Engineer: The target is a DUF302 domain-containing protein: MRTFLLLFMSLLLPTTLFSQDTCTTSHSVVSSYDFDETLKRLKLTFEEKNLTLFAEIDHTAHAEKVSLPLTSATVLLVGNPKAGTPLMQQNVEIAIELPLKILVFKKEGTAQVYVHFKKLVPLAKQYFSSNDAQLHASLKQIENTMIRFIEQTVMEK

The starting nanobody, numbered sequentially along its chain, is: QLQLVESGGGLVQAGGSMRLSCAASGFTNIFVMGWHRQAPGKQRELVAKINFFETEYDDSVKGRFTISRDNTKNTVYLQMNSLKVEDTAVYYCAAEIELGGKNYEYWGQGTQVTVSS

Computed backbone of the complex, before any changes:
């Protein structure tokens, strides 16, 4: 009787911890398109939504230059000064986190493409007071909008 | 304590132009602002809304109305061109704010726009 109770309690604890800790600081979307098409579609969406592409970092090309293999992986640096400048005006140190970074990568050994990025609210949290409800409301709305843009771009209907 | 104050309404001849303004106070960095209207005997309807990245227009005003904002003043504008008698309504400024996982809509008092033939 004591052995069955201990097993029951241990199963509950690990399961709860796994379900609560995943993806709290980042978001991943599976793309319905191959790597190059995913990049092309994201760049078109960013232009349409008045998001500036500040830089594109092709990690795979950089790895090839030093003769090291790497799956297809590119980071898009995207932002909007109208959204970002007010944040930096309140705390210029957040500028190190901006513009936002959108990673597109192919899972090694497969054809599966992912779009991965850090969520804005957790990323910004350390730069601003938790008591600034107005700022956090705006940050959450921006975060949800960016997720929507990316999901609508890379996921089929 | 979010307050929205509209200005710029009044009487205008059909085919004319008018610009509405709405100043927000009590909040900074309001992500979504917009305009709705209510004609006599009709339900309030969306006219236009804007966030930092995109705009949305009702089909009845596309190409005639332009929404814009000045984020430094927390102010949203509605430029209305080629006005028709059917645009006659009370125009309400709106803000959409997400707090604690819930979406809240805040409204101004409204400004009357009357388009005469």
């Amino acid at each position: 009787m004591r052995t069955f109770l201990l097993l029951f309690m241990s199963l509950l604890l690990p399961t709860t911890l796994f379900s609560q800790d995943t993806c709290t600081t980042s978001h991943s979307v599976v793309s319905s398109y191959d790597f190059d098409e995913t990049l092309k579609r994201l760049k078109l969406t960013f232009e349409e939504k008045n998001l500036t592409l500040f830089a594109e970092i092709d990690h795979t090309a950089h790895a090839e230059k030093v003769s090291l293999p790497l799956t297809s992986a590119t980071v898009l640096l995207v932002g909007n000064p109208k959204a970002g400048t007010p944040l930096m005006q309140q705390n210029v140190e957040i500028a190190i986190e901006l513009p936002l970074k959108i990673l597109v990568f192919k899972k090694e050994g497969t054809a599966q493409v992912y779009v991965h990025f850090k969520k804005l609210v957790p990323l910004a949290k350390q730069y601003f007071s938790s008591n600034d409800a107005q700022l956090h409301a705006s940050l959450k709305q921006i975060e949800n909008t960016m997720i929507r843009f990316i999901e609508q771009t890379v996921m089929e209907k | 304590q979010l307050q929205l104050v509209e200005s710029g309404g009044g009487l205008v001849q059909a085919g004319g132009s008018m610009r509405l303004s709405c100043a927000a106070s009590g909040f900074t960095n309001i992500f979504v602002m917009g305009w709705h209207r209510q004609a006599p005997g009709k339900q309030r309807e969306l006219v236009a809304k804007i966030n930092f990245f995109e705009t949305e227009y009702d089909d009845s005003v596309k190409g005639r109305f332009t929404i814009s904002r000045d984020n430094t003043k927390n102010t949203v504008y509605l430029q209305m061109n080629s006005l028709k008698v059917e645009d006659t309504a009370v125009y309400y400024c709106a803000a959409e704010i997400e707090l604690g996982g819930k979406n809240y809509e805040y409204w101004g008092q409204g400004t009357q726009v009357t388009v005469s033939s």

Analyst: All structures and outcomes here are computed rather than measured, so real binding may differ.

Engineer: Would G26S/E96Q make the binder better?

Analyst: Probably not; it looks worse. In the parent, G26 in CDR1 and E96 in CDR3 form backbone hydrogen bonds with target Q134 and Q141, respectively. Serine restricts a flexible position and glutamine removes a charge, but the variant has no reliable pose to show whether either matters.

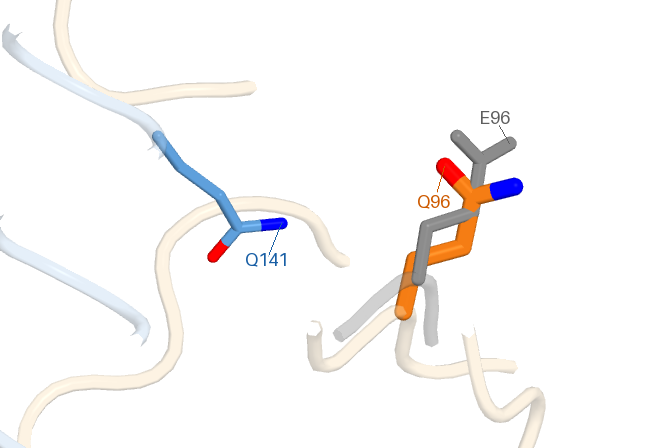
Binder edit E96Q beside target Q141, with the old side chain gray, the new one orange and target residues blue. Throughout, dashed lines are the polar contacts of just the one model drawn; only those that persist from model to model count as bonds in the text.

Engineer: If N29L/F31Y/N51D/E54L went into the binder, would the complex be more or less stable?

Analyst: Less stable, by prediction. In the parent, N29 has a backbone hydrogen bond with target S138, F31 rests against target Q141, I142 and T145, and N51 grazes target T145 and R148. Binder E54 forms salt bridges with target K49 and R148, which leucine cannot make. That is a plausible cost, though the new pose is uncertain.

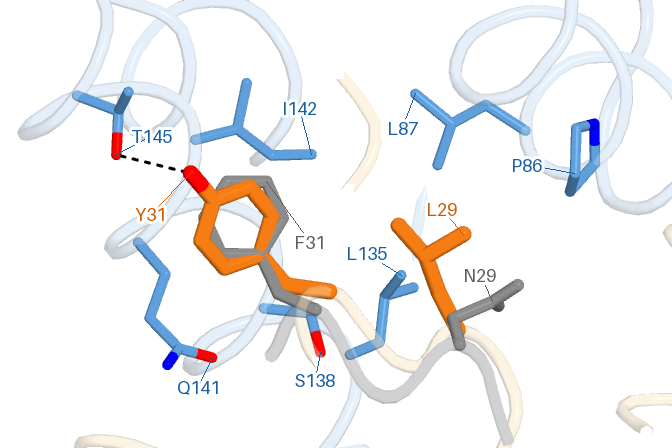
Binder edits N29L/F31Y near target P86, L87, S138 and I142.

Engineer: Pick the word for the N29F/I30L/E56I/E98L variant's binding: stronger or weaker?

Analyst: Stronger, as modelled, and this becomes the parent. F29 in CDR1 keeps the backbone bond with target S138 and adds packing against P86, L87, L135, S138 and I142, a largely nonpolar patch that suits an aromatic ring. Binder L98 gives up a hydrogen bond to target N144 and lies along K140 and Q141. Binder L30 only brushes target S138, I56 has no steady contact, and G26 loses its bond with target Q134. F29 is the likeliest contributor, but its effect isn't isolated.

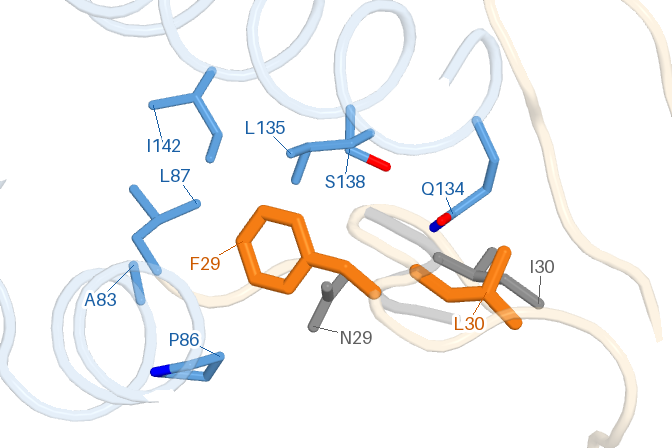
Binder edits N29F/I30L with target P86, L87, L135, S138 and I142.

Engineer: Would F27S/F31Y improve the binder?

Analyst: Probably not; it looks worse. S27 still touches target Q134, as the ring did, and adds a hydrogen bond to it. Y31 keeps its packing and gains hydrogen bonds with target S138 and T145. Binder T28 and I97 also pick up contacts, with target D132 and Q134. These gains don't explain the decline.

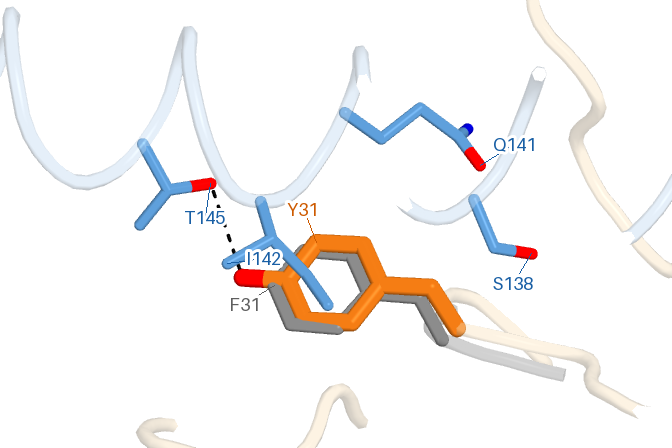
Binder edit F31Y among target S138, Q141, I142 and T145.

Engineer: With F27Q/L30D/F52G/E54D, would the complex be more or less stable?

Analyst: Far less stable in the prediction, and the binder sits differently. Q27 loses the packing on target Q134, while D30 grazes Q141 instead of S138. In CDR2, G52 has a backbone bond with target T145 in place of phenylalanine's contacts with N80 and A83. The shorter D54 pairs with target K82 and N50 rather than K49 and R148. Stripping away two rings may help unseat the original pose.

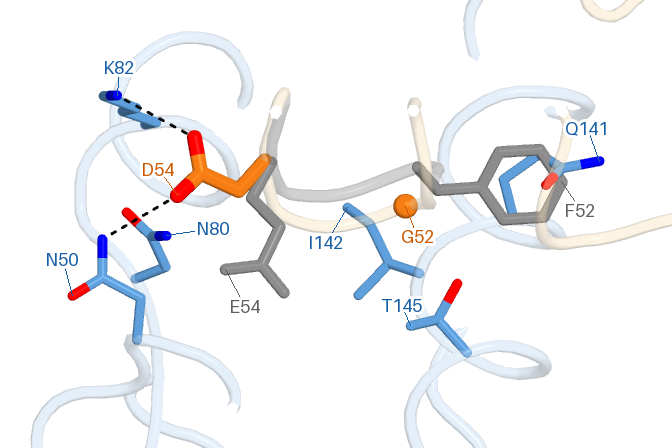
Binder edits E54D/F52G near target N50, N80, K82 and T145, with the parent laid onto the new pose.

Engineer: Is binding stronger or weaker for L30I/L98F?

Analyst: Weaker, by prediction. Binder position 30 still skims target S138, and F98 lies against target K140 and Q141 just as leucine does. The larger ring finds no new partner, and the contacts offer no clear cause for the drop.

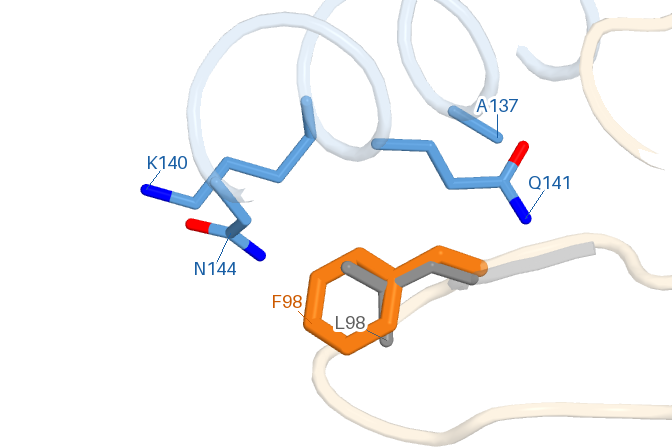
Binder edit L98F beside target A137, K140, Q141 and N144.

Engineer: Would F29Y/L30H/F31D/L99V make a better binder?

Analyst: Probably not; it looks far worse, with no dependable pose. Tyrosine adds a hydroxyl to the ring facing target P86, L87 and L135, and aspartate puts a charge where binder F31 covers target I142. Both groups are costly to bury without partners, which could explain it. The edits also alter binder L30, near target S138, and L99, which rests on target A137.

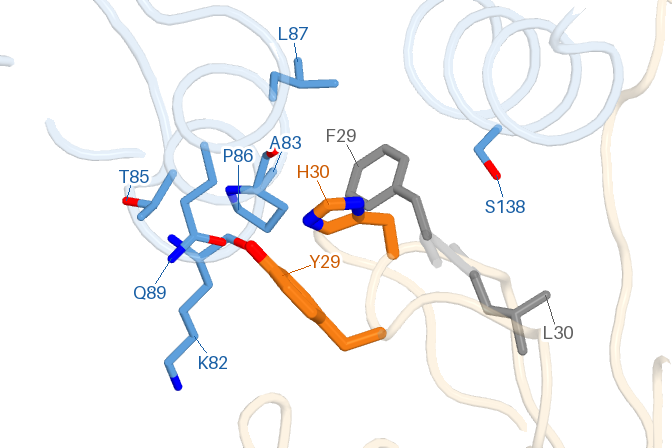
Binder edits F29Y/L30H near target P86, L87 and S138, with the variant laid onto the parent's pose.

Engineer: If F27I/F52L/E96K/L98F went in, would the complex gain or lose stability?

Analyst: It is expected to lose a great deal, and the binder can't be placed with confidence. The edits remove the rings resting on target Q134 and A83, reverse the charge of a residue bonded to target Q141, and enlarge the side chain beside target K140. Any of these might contribute.

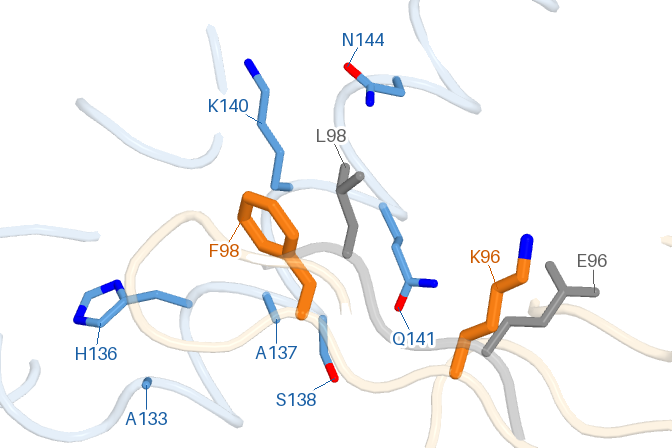
Binder edits L98F/E96K near target A137, K140 and Q141, with the variant laid onto the parent's pose.

Engineer: Which describes binding for F27I/L98I: stronger or weaker?

Analyst: Much weaker, as computed. I27 still meets target Q134, but I98 keeps only target Q141 and loses K140. Binder L99 also comes away from target A137. Isoleucine branches closer to the backbone than leucine and may fit this helix less well, although the lost ring at binder position 27 could matter too.

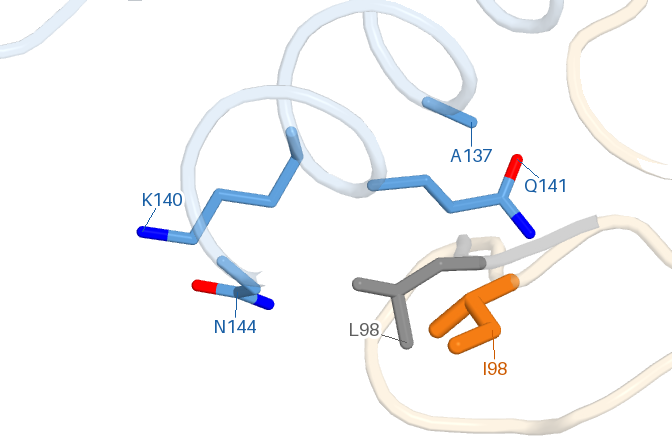
Binder edit L98I beside target A137, K140, Q141 and N144.

Engineer: Would F53L/E54D make the binder better?

Analyst: Probably not; it looks far worse. In the parent, F53 nestles among target K49, L51, N80, I142, T145 and F149, while E54 bridges to target K49 and R148 and leans on F149. Leucine offers less surface and aspartate less reach, so retaining hydrophobicity and charge may not be enough. No trustworthy pose emerges to confirm that.

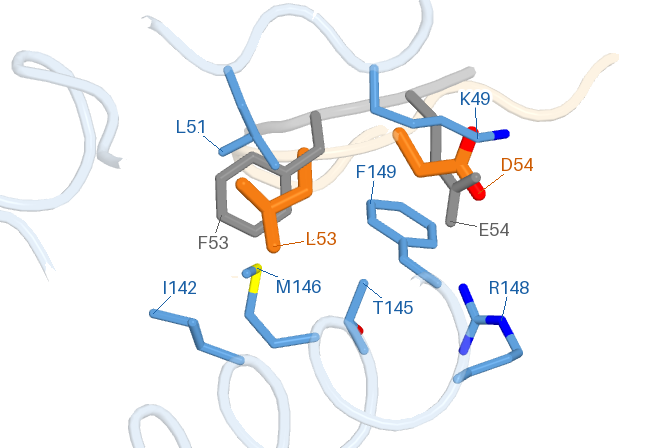
Binder edits F53L/E54D with target K49, L51, R148 and F149.

Engineer: Would F29Q/E96T leave the complex more or less stable?

Analyst: Far less stable, by prediction, with the pose unresolved. Glutamine puts a polar amide where binder F29 covers the target's nonpolar patch around L87 and L135, which seems a poor match. Threonine may also disturb the backbone bond between binder position 96 and target Q141.

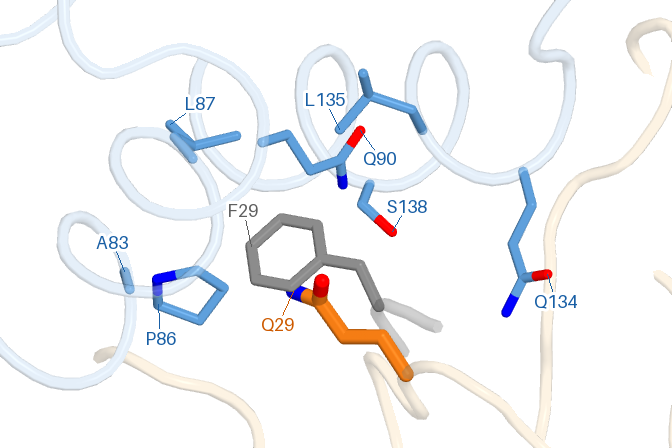
Binder edit F29Q near target P86, L87, L135 and S138.

Engineer: Pick the word for T28K/Y104V binding: stronger or weaker?

Analyst: Stronger, as predicted, so both edits join the parent. T28 only grazes target Q90, and K28 grazes Q90 and Q134. Binder position 104 has no steady target contact before or after, and L99 loses its packing on target A137. The contacts don't account for the gain.

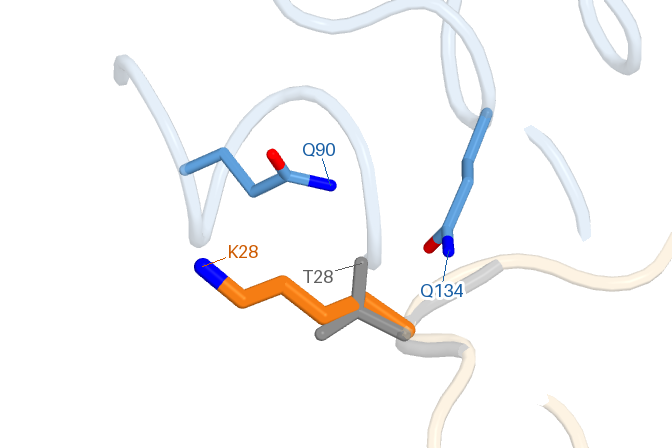
Binder edit T28K beside target Q90 and Q134.

Engineer: Would L30T/I97T improve on that parent?

Analyst: Probably not; it looks far worse. L30 lightly touches target S138, and I97 does the same with target A137 and Q141. The threonines brush more of that stretch, including target Q134, and binder F31 gains packing on target S138. None of this explains the loss, though the larger nonpolar side chains might support the binder's loops.

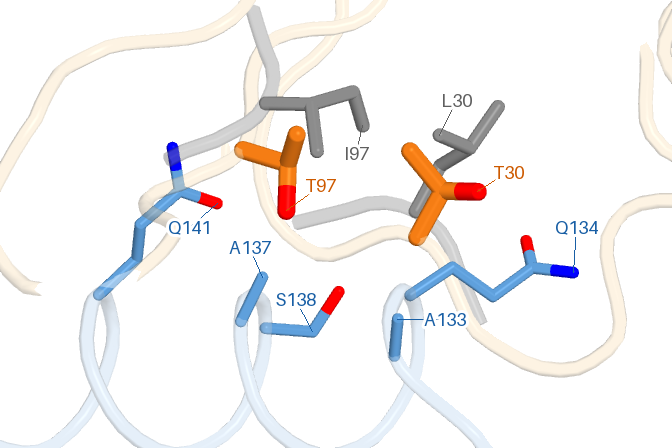
Binder edits I97T/L30T along target A133, Q134, A137, S138 and Q141.

Engineer: If F29W/F52L went into the binder, would the complex be more or less stable?

Analyst: Much less stable, as modelled. W29 keeps the backbone bond with target S138 but packs only against P86, suggesting that tryptophan is too bulky to settle into the patch. L52 still touches target A83 but loses the backbone bond with N80. Binder F27 also leaves target Q134, while binder K28 and L99 gain contacts with target Q134 and A133.

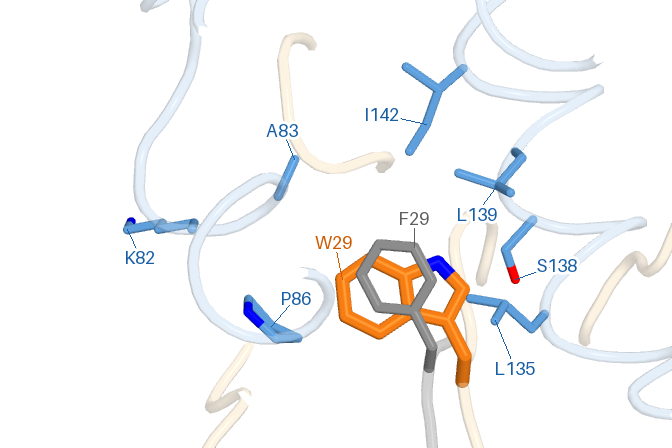
Binder edit F29W near target P86, L135, S138 and I142.

Engineer: Is binding stronger or weaker with L99K/E105L?

Analyst: Stronger, by prediction, and both edits are kept. Neither CDR3 position holds a steady target contact before or after, but binder N103 gains a hydrogen bond to target Q141. The effect may be indirect, through loop shape or the shift toward positive charge.

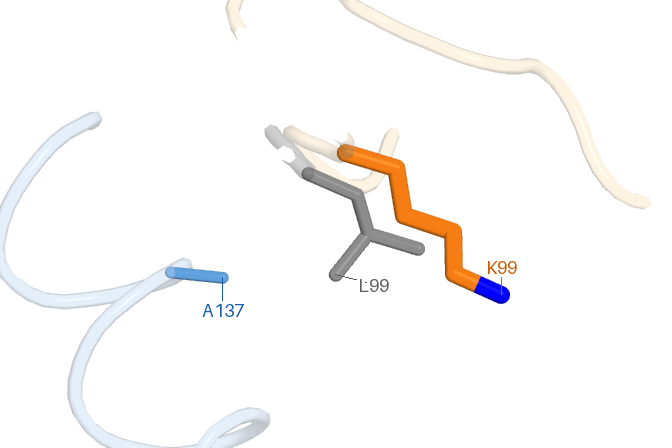
Binder edit L99K with target A137.

Engineer: Which design comes out best overall?

Analyst: The one carrying T28K/N29F/I30L/E56I/E98L/L99K/Y104V/E105L. It is predicted to be far better than the start, and its interface is modelled with confidence. Its sequence is: QLQLVESGGGLVQAGGSMRLSCAASGFKFLFVMGWHRQAPGKQRELVAKINFFETIYDDSVKGRFTISRDNTKNTVYLQMNSLKVEDTAVYYCAAEILKGGKNVLYWGQGTQVTVSS

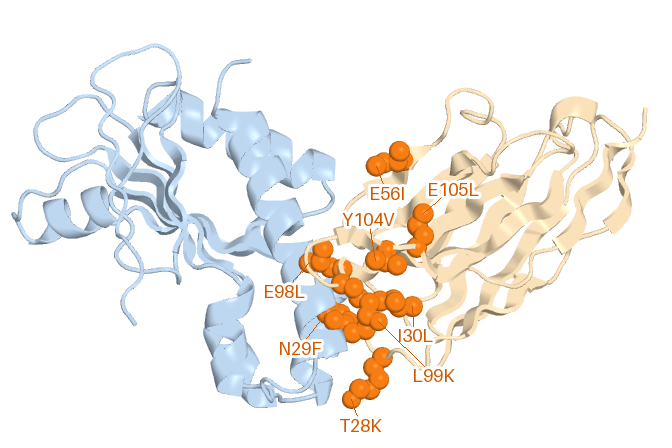
The final complex, with the target pale blue, the binder pale orange and side chains that differ from the start as orange spheres.

Engineer: What does this target want from a binder?

Analyst: The predictions favor a core of phenylalanines. Binder F29 covers target P86, L87, L135 and I142; F31 lies on target Q141, I142 and T145; F52 meets target N80, K82 and A83; and F53 sits by target L51 and F149. Beside them, binder E54 has the charge and reach to pair with target K49 and R148.

Around that core, they favor binder G26 and F27 at target Q134, leucine at binder position 98 against target K140 and Q141, and hydrogen bonds from binder E96 and N103 to Q141. Binder L30 and I97 seem worth keeping despite their light contact.

They disfavor variants that make the core rings polar, smaller or bulkier, shorten or neutralize E54, or swap L98 for isoleucine or phenylalanine. Because those edits come in combinations, each preference is an inference. Extra hydrogen bonds alone don't ensure a better prediction, so the safer course is to preserve the nonpolar fit and the salt bridges beside it.